The target is a bacterial HTH gntR-type domain-containing protein.

Target sequence: MNIQINNSSDDPIYLQIKNQIKAQIISGELKVGEQLPSIRFLAKELRVSMITAKRAFDELELDGFINSVQGKGNFVAAQNRELIREEYLKRIESKLQEVVELSEIVGVSNDELVQMLRSYVEGKYE

Starting binder sequence: MRLSDEEFLYYFDKAFYYFMRFVEGGGSREDLENVLFYLLLLKYGGDDDAEELMDEFREYAEEFREYMMENYDRVEERVREFFRR

Modelled complex:
Amino acid sequence: MNIQINNSSDDPIYLQIKNQIKAQIISGELKVGEQLPSIRFLAKELRVSMITAKRAFDELELDGFINSVQGKGNFVAAQNRELIREEYLKRIESKLQEVVELSEIVGVSNDELVQMLRSYVEGKYE
Amino acid sequence: MRLSDEEFLYYFDKAFYYFMRFVEGGGSREDLENVLFYLLLLKYGGDDDAEELMDEFREYAEEFREYMMENYDRVEERVREFFRR
């Protein structure tokens, strides 16, 4: 498991931890049933507070990505297909918003933007 | 003799639960007493990180810092009585 803390980011540290673990679960780098490091170990390794690490894990559990097993620790949960789809749709929406903002800056028309997207979808190239 | 990792997690989970309930607006000052109680259980249970952990909670929320200043000795005595039994 690889986590990189960016102290110059606008995101709170707990959110950075949460999002990186979530991404590794979605990608399959962290497998269903895999045990995560303890909160104490993770806090020490990342040089963050235990409150920060605990908050990240609690939010991952609330969102259904991990299960806390009393006395044993935290484990990657079986993934709900709908949950994964919703997460990817949010990422798509965020990227589309960025695309719209960039197109406004340089004056790309709506028709041109749609054609750019159609070209990528229909091209099916590298 | 120090707490096991399981005992640490249990007391820490309890302290964290009451803390976030208070901070996020769903709780009362009785939650702060529970936070302090469970943190002091870690301290008197011999956990090596208990003092640092108490500092983390104190720095996170001014209301908890104030609660500790006013109530530390009283709650500490409750914890000591807990371990006498």

Every structure and binding outcome described here is a computed prediction, and none has been measured.

## Design 1: Glu24 to Asp

Glu24, in the binder's first helix, only grazes the target's Arg55. Shortening it to Asp leaves the design about as likely to bind, by the model, and the starting sequence remains the baseline. Asp24 makes no consistent contact with the target. Giving up so marginal a contact probably costs little.

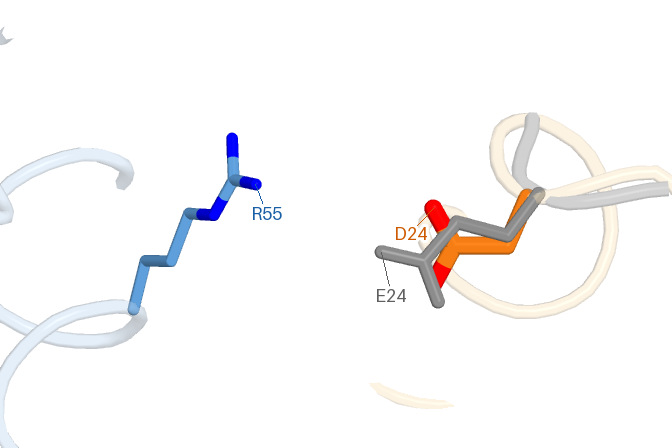
Glu24 to Asp near the target's Arg55, with the old side chain in gray, the new one in orange and the target in blue. Here and below, any dashes link polar atoms that lie close in one sampled model; the text counts only contacts that most of the models share.

## Design 2: Tyr17 to Lys and Met20 to Phe

Both substitutions lie in the binder's first helix, where Tyr17 has no lasting contact with the target and Met20 just brushes its Arg55. The model rates the pair more likely to bind, and this design becomes the baseline.

Lys17 stays clear of the target, while Phe20 rests against the target's Ile51. Elsewhere, binder Glu6 gains a hydrogen bond and packing with Gln70, binder Asp13 settles against Lys54, and binder Phe12 leaves Ile39. A broad, rigid ring is a plausible partner for the exposed hydrocarbon of Ile51, but neither substitution is tested alone, so the gain belongs to the pair.

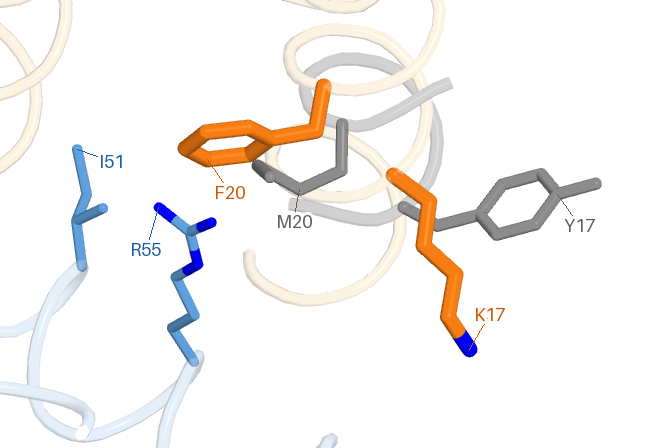
Met20 to Phe and Tyr17 to Lys, with the target's Ile51 and Arg55.

## Design 3: Asp49 to Trp and Phe57 to Tyr

In the binder's third helix, Asp49 forms a salt bridge with the target's Arg40 and lies against both that residue and Met50. Phe57 contacts the target's Ile51. With Trp and Tyr in their places, binding is predicted to be far less likely, and the baseline stands.

The model cannot place this binder on the target with confidence. Trp removes a negative charge beside an arginine and adds much bulk, while Tyr brings a polar hydroxyl to a hydrophobic contact. Either could be responsible, or both.

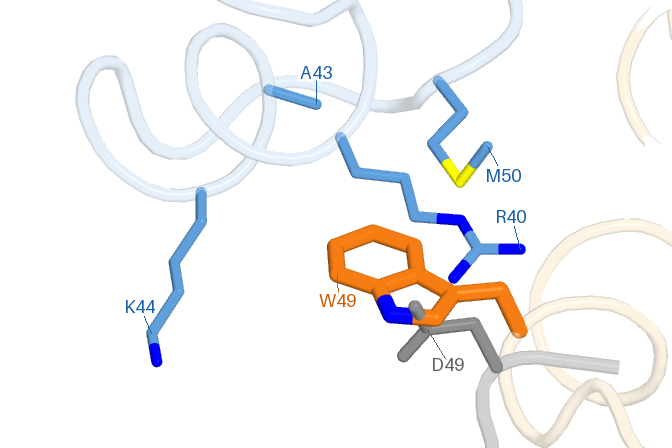
Asp49 to Trp, with the target's Arg40, Ala43, Lys44 and Met50.

## Design 4: Asp13 to Pro

Asp13, in the binder's first helix, lies against the target's Lys54 and forms a salt bridge with it, though the like charge of the target's Asp58 is close by. Proline here makes the design much less likely to bind, by the model, and is not kept.

No reliable arrangement of the complex emerges. Proline removes the charge and also lacks the amide hydrogen needed for a helical hydrogen bond. The cause may therefore be a distorted helix as much as a lost salt bridge.

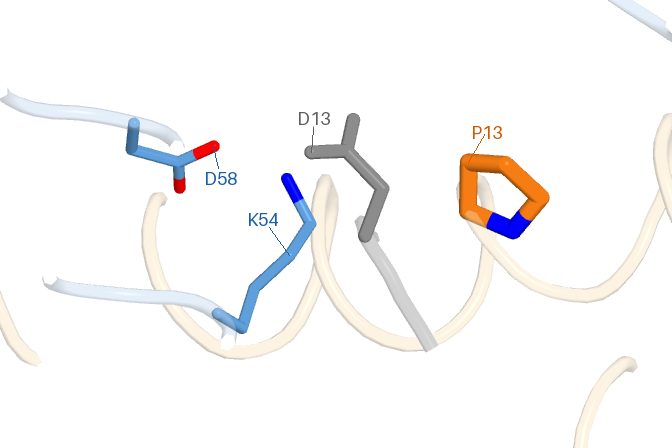
Asp13 to Pro, with the target's Lys54 and Asp58.

## Design 5: Met1 to Pro

Met1 begins the binder chain, in a loop with no regular contact with the target. Changing it to Pro leaves the predicted chance of binding essentially unchanged, so the baseline stays. Pro1 also remains off the interface. At a free end, proline presumably has neither a helix to interrupt nor an interaction to spoil.

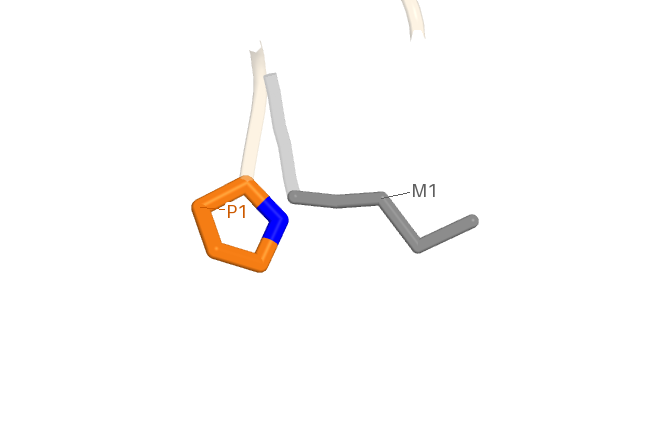
Met1 to Pro, with no target residue near enough to be drawn.

## Design 6: Asp47 to Pro

Asp47 sits in the loop before the binder's third helix and makes a salt bridge with the target's Arg40. The Pro variant is far less likely to bind, according to the model, and is set aside. Its position on the target is uncertain. Proline both removes the carboxylate and restricts the loop's backbone, and this design cannot separate the two effects.

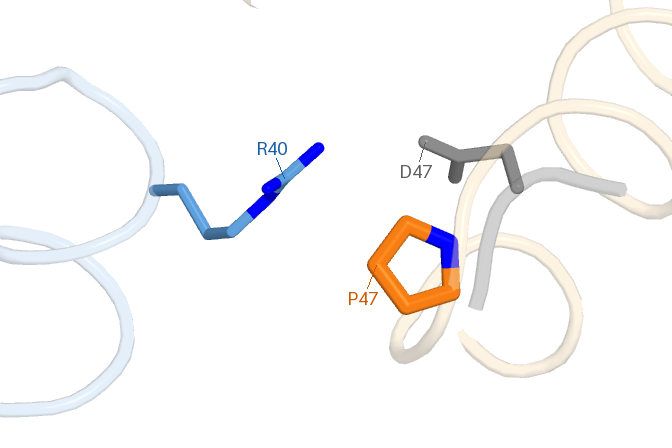
Asp47 to Pro beside the target's Arg40.

## Design 7: Asp47 to Glu

The same binder aspartate, paired with the target's Arg40, now becomes Glu, which has the same charge and one more methylene group. The modelled likelihood of binding falls sharply, and Asp47 stays in the baseline.

Again the model finds no dependable placement. Since both Glu and Pro fare badly, charge alone seems insufficient. The short aspartate may hold its carboxylate at just the distance Arg40 requires, or it may help shape the binder's loop.

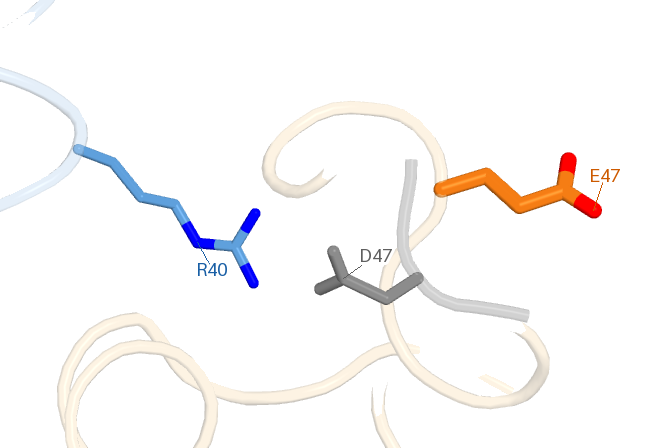
Asp47 to Glu near the target's Arg40, with the variant laid onto the earlier design's pose.

## Design 8: Phe8 to Ser

Phe8, early in the binder's first helix, leans against the target's Arg40. Replacing it with Ser yields a design that is more likely to bind, by the model, and this is the new baseline.

Ser8 forms a hydrogen bond with Arg40. Nearby contacts shift too: binder Leu9 meets the target's Gly71 and Lys72, binder Tyr10 takes over from Glu6 at Gln70, and binder Phe12 loses touch with Lys54. A small hydroxyl may suit the charged end of the arginine better than a ring does, and removing bulk may let the helix settle against the target's Gln70 to Lys72 stretch.

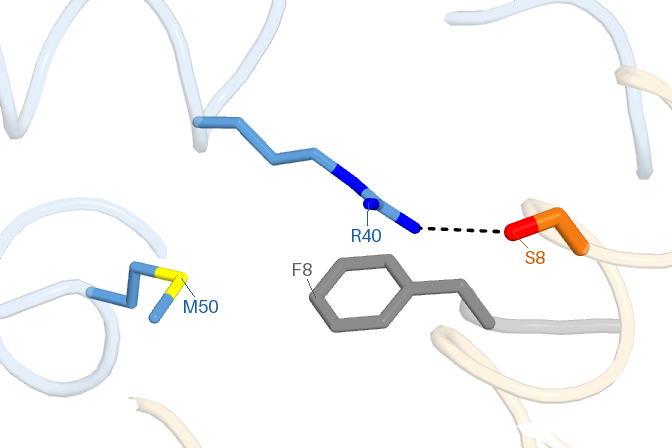
Phe8 to Ser, with the target's Arg40 and Met50.

## Design 9: Glu24 to Asp

The substitution from Design 1 returns in a different setting, since binder Glu24 now forms a salt bridge with the target's Arg55. This time the model finds the Asp variant more likely to bind, and it is carried forward as the baseline.

Asp24 preserves the salt bridge, and binder Glu6 gains one with the target's Lys72. The shorter side chain may hold the charge pair with less loss of flexibility, although the contacts do not establish this. A substitution that is neutral in one sequence can evidently matter once other positions have changed.

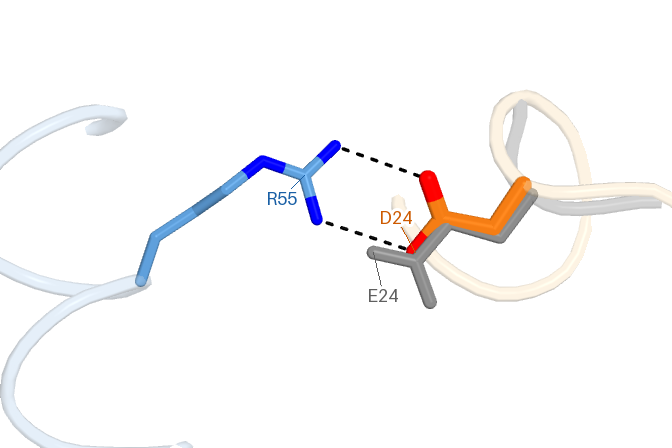
Glu24 to Asp, with the target's Arg55.

## Design 10: Glu6 to Asp and Leu9 to Ala

Near the start of the binder's first helix, Glu6 touches the target's Gly71 and pairs with Lys72, while Leu9 lies against both. Shortening the two side chains makes binding neither more nor less likely in the prediction, and the baseline is retained.

Asp6 loses the salt bridge and only skims Gly71, and Ala9 keeps just the Gly71 contact. The hydrogen bond from binder Ser8 to Arg40 also disappears. These interactions appear dispensable, which suggests that this bond does not by itself explain the gain in Design 8.

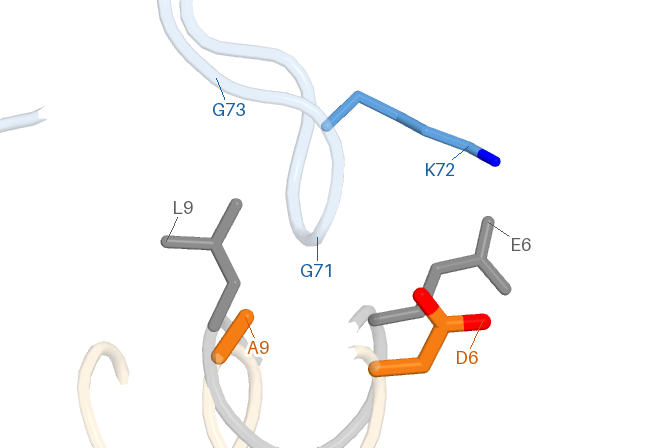
Leu9 to Ala and Glu6 to Asp, with the target's Gly71, Lys72 and Gly73.

## Design 11: Phe12 to Leu and Glu56 to Pro

Phe12, in the binder's first helix, nestles among the target's Ile39, Arg40 and Met50. Glu56, in the third helix, contacts the target's Ser49 and Met50 and hydrogen-bonds to the backbone of Met50 and Ile51. By the model, the doubly substituted design is far less likely to bind, and it is dropped.

Leu12 keeps only a faint touch on Arg40, and Pro56 makes only glancing contact with Ser49, Met50 and Ile51. Binder Ser8 loses its hydrogen bond and binder Glu52 leaves Met50, though binder Phe19 reaches Ile51. Lost aromatic packing, lost backbone hydrogen bonds and a proline within a helix could all contribute.

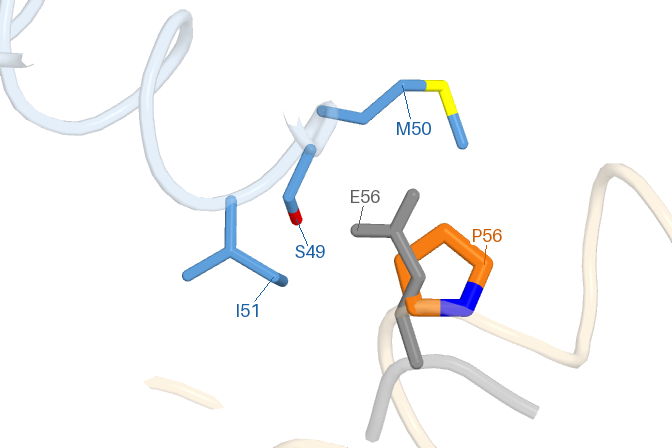
Glu56 to Pro, with the target's Ser49, Met50 and Ile51.

## Design 12: Leu9 to His

Binder Leu9, which rests on the target's Gly71 and Lys72, is exchanged for the more polar His. The design is about as likely to bind as the baseline, by the model, and does not replace it. His9 retains contact with Gly71 alone. As in Design 10, the contact with Lys72 seems to contribute little.

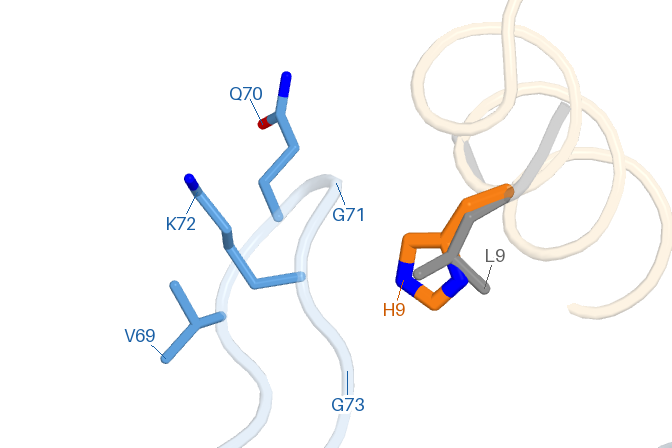
Leu9 to His, with the target's Val69, Gln70, Gly71, Lys72 and Gly73.

## Design 13: Glu56 to Leu

Here binder Glu56, with its hydrogen bonds to the backbone of the target's Met50 and Ile51, is changed alone. Leu makes binding less likely in the model, so the baseline keeps Glu.

Leu56 fits against Ser49, Met50 and Ile51, but its side chain cannot form hydrogen bonds. Those from binder Ser8 to Arg40 and binder Tyr60 to Arg55 are lost as well. Met50 and Ile51 begin a target helix, where backbone amides typically lack partners. A carboxylate probably caps them, a role that hydrophobic contact cannot fill.

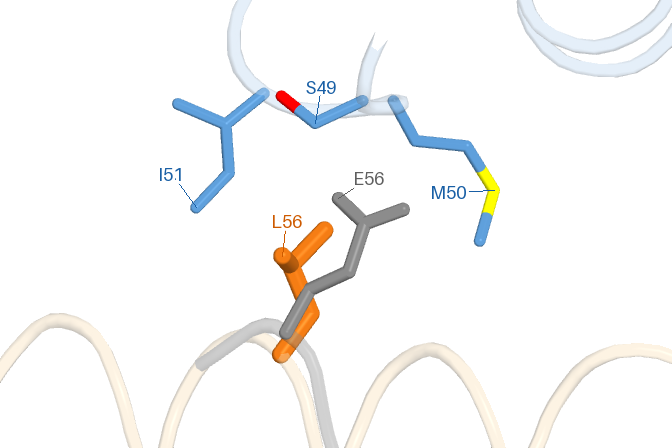
Glu56 to Leu, with the target's Ser49, Met50 and Ile51.

## Design 14: Asp24 to Ser

Binder Asp24, the salt-bridge partner of the target's Arg55, becomes an uncharged Ser. The prediction is a design less likely to bind, and Asp is retained.

Ser24 has no persistent contact with the target, and binder Phe20 loses its contact with Arg55. The carboxylate may both attract the arginine and hold it against the neighboring ring. Both Glu and Asp can form this bridge in the later designs, whereas Ser has no charge to offer.

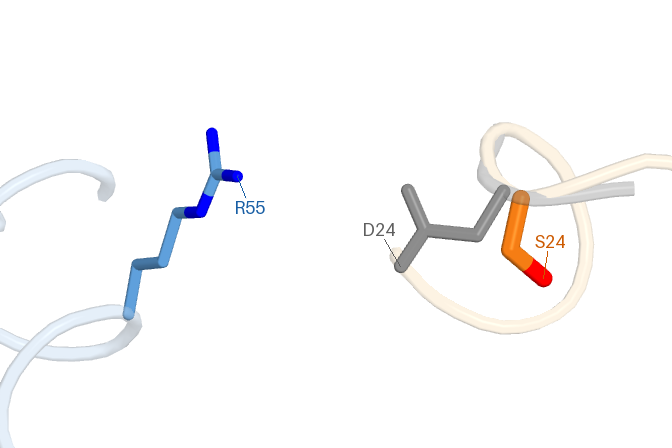
Asp24 to Ser, with the target's Arg55.

## Design 15: Leu9 to Thr

Binder Leu9, beside the target's Gly71 and Lys72, now becomes the smaller, branched Thr. The model sees no real change in the likelihood of binding, and the baseline holds. Thr9 touches Gly71 but not Lys72, just as Ala and His do. Glycine has no side chain to complement, which may explain why such different residues serve here.

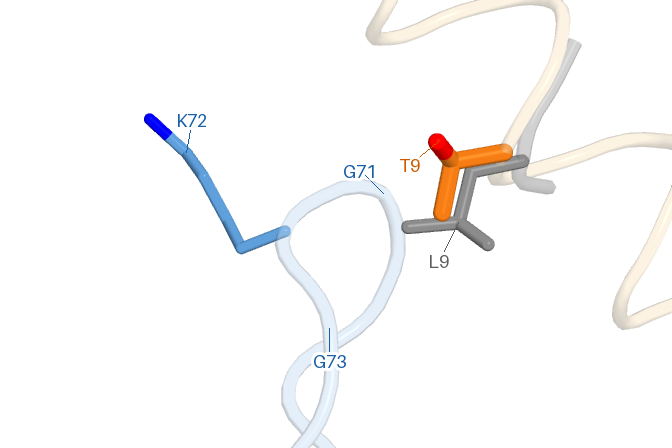
Leu9 to Thr, with the target's Gly71, Lys72 and Gly73.

## Design 16: Tyr10 to Gln

Tyr10, in the binder's first helix, lies alongside the target's Gln70. With Gln in its place, predicted binding is about as likely as before, and the substitution is not adopted. Gln10 maintains the contact, so this polar edge of the site does not appear to need an aromatic ring.

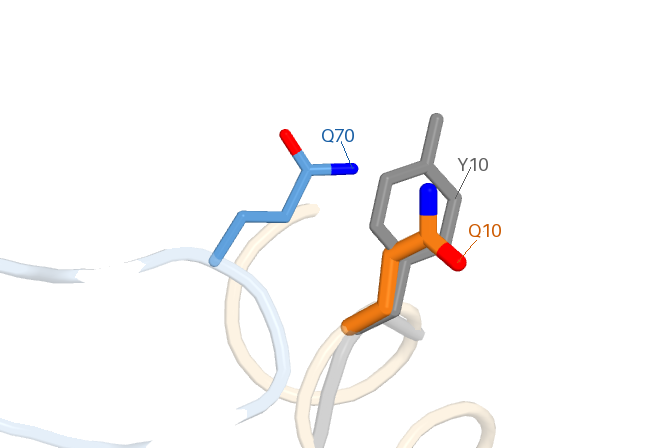
Tyr10 to Gln, with the target's Gln70.

## Design 17: Glu56 to Tyr

Binder Glu56, which touches the target's Ser49 and bonds to the backbone of Met50 and Ile51, is replaced by Tyr. This design is far less likely to bind, by the model, and the baseline is unchanged.

The model settles on no trustworthy arrangement of the two proteins. Tyrosine can form hydrogen bonds, but its neutral hydroxyl sits at the end of a bulky ring. Like Leu and Pro, it lacks the carboxylate, and crowding may explain why it fares worse than Leu.

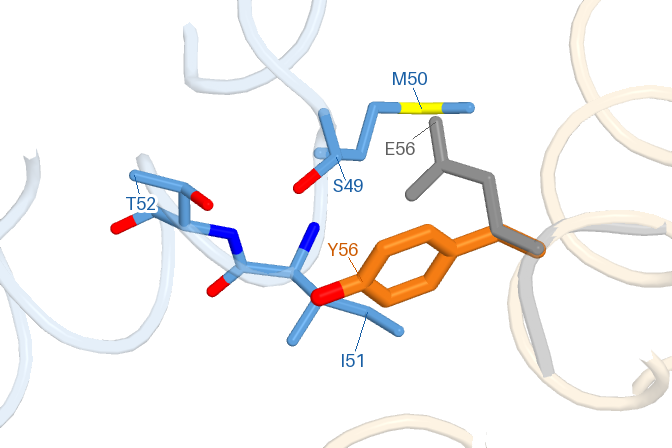
Glu56 to Tyr, laid onto the earlier design's pose, with the target's Ser49, Met50, Ile51 and Thr52.

## Design 18: Val75 to Ile

Val75 lies in the binder's fourth helix and makes no sustained contact with the target. Ile leaves the modelled odds of binding much the same, and the baseline stays. Ile75 is likewise away from the interface, where a conservative change would be expected to matter little.

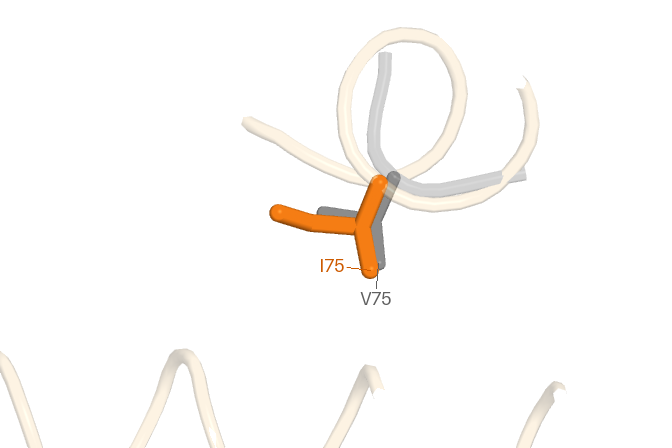
Val75 to Ile, with no target residue close enough to be drawn.

## The resulting binder

The best design overall is Design 9, which carries Phe8 to Ser, Tyr17 to Lys, Met20 to Phe and Glu24 to Asp. By the model, it is far more likely to bind than the starting sequence, and its interface is predicted with confidence.

Final binder sequence: MRLSDEESLYYFDKAFKYFFRFVDGGGSREDLENVLFYLLLLKYGGDDDAEELMDEFREYAEEFREYMMENYDRVEERVREFFRR

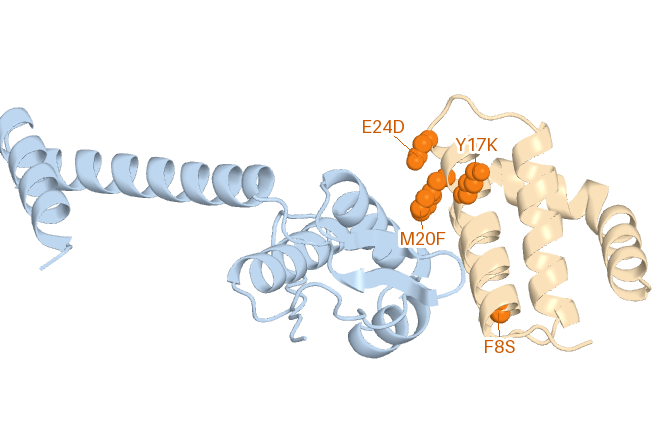
The whole final complex, with the target in pale blue, the binder in pale orange and the side chains that differ from the start as orange spheres.

The predictions favor a hydrophobic center ringed by precisely placed acids. Binder Phe12, Phe16, Phe20, Leu53, Phe57 and Tyr60 together cover the target's Ile39, Met50 and Ile51, although none of their contributions is tested alone. Around them, the target's Arg40 pairs with binder Asp47 and Asp49, the latter also reaching Lys44, and Arg55 pairs with binder Asp24. Position 47 favors Asp even over Glu, and position 24 favors Asp over both Glu and Ser in the later designs. Position 56 favors Glu, whose carboxylate bonds to the backbone of the target's Met50 and Ile51. At position 8, beside Arg40, a small polar Ser is preferred to Phe.

Binder positions 6, 9 and 10, facing the target's Gln70 to Lys72 stretch, tolerate the substitutions tried, as do the remote positions 1 and 75. The predictions argue against proline in the contacting helices or at position 47, against exchanging the key carboxylates for neutral or bulky side chains, and against assuming that Asp and Glu are interchangeable.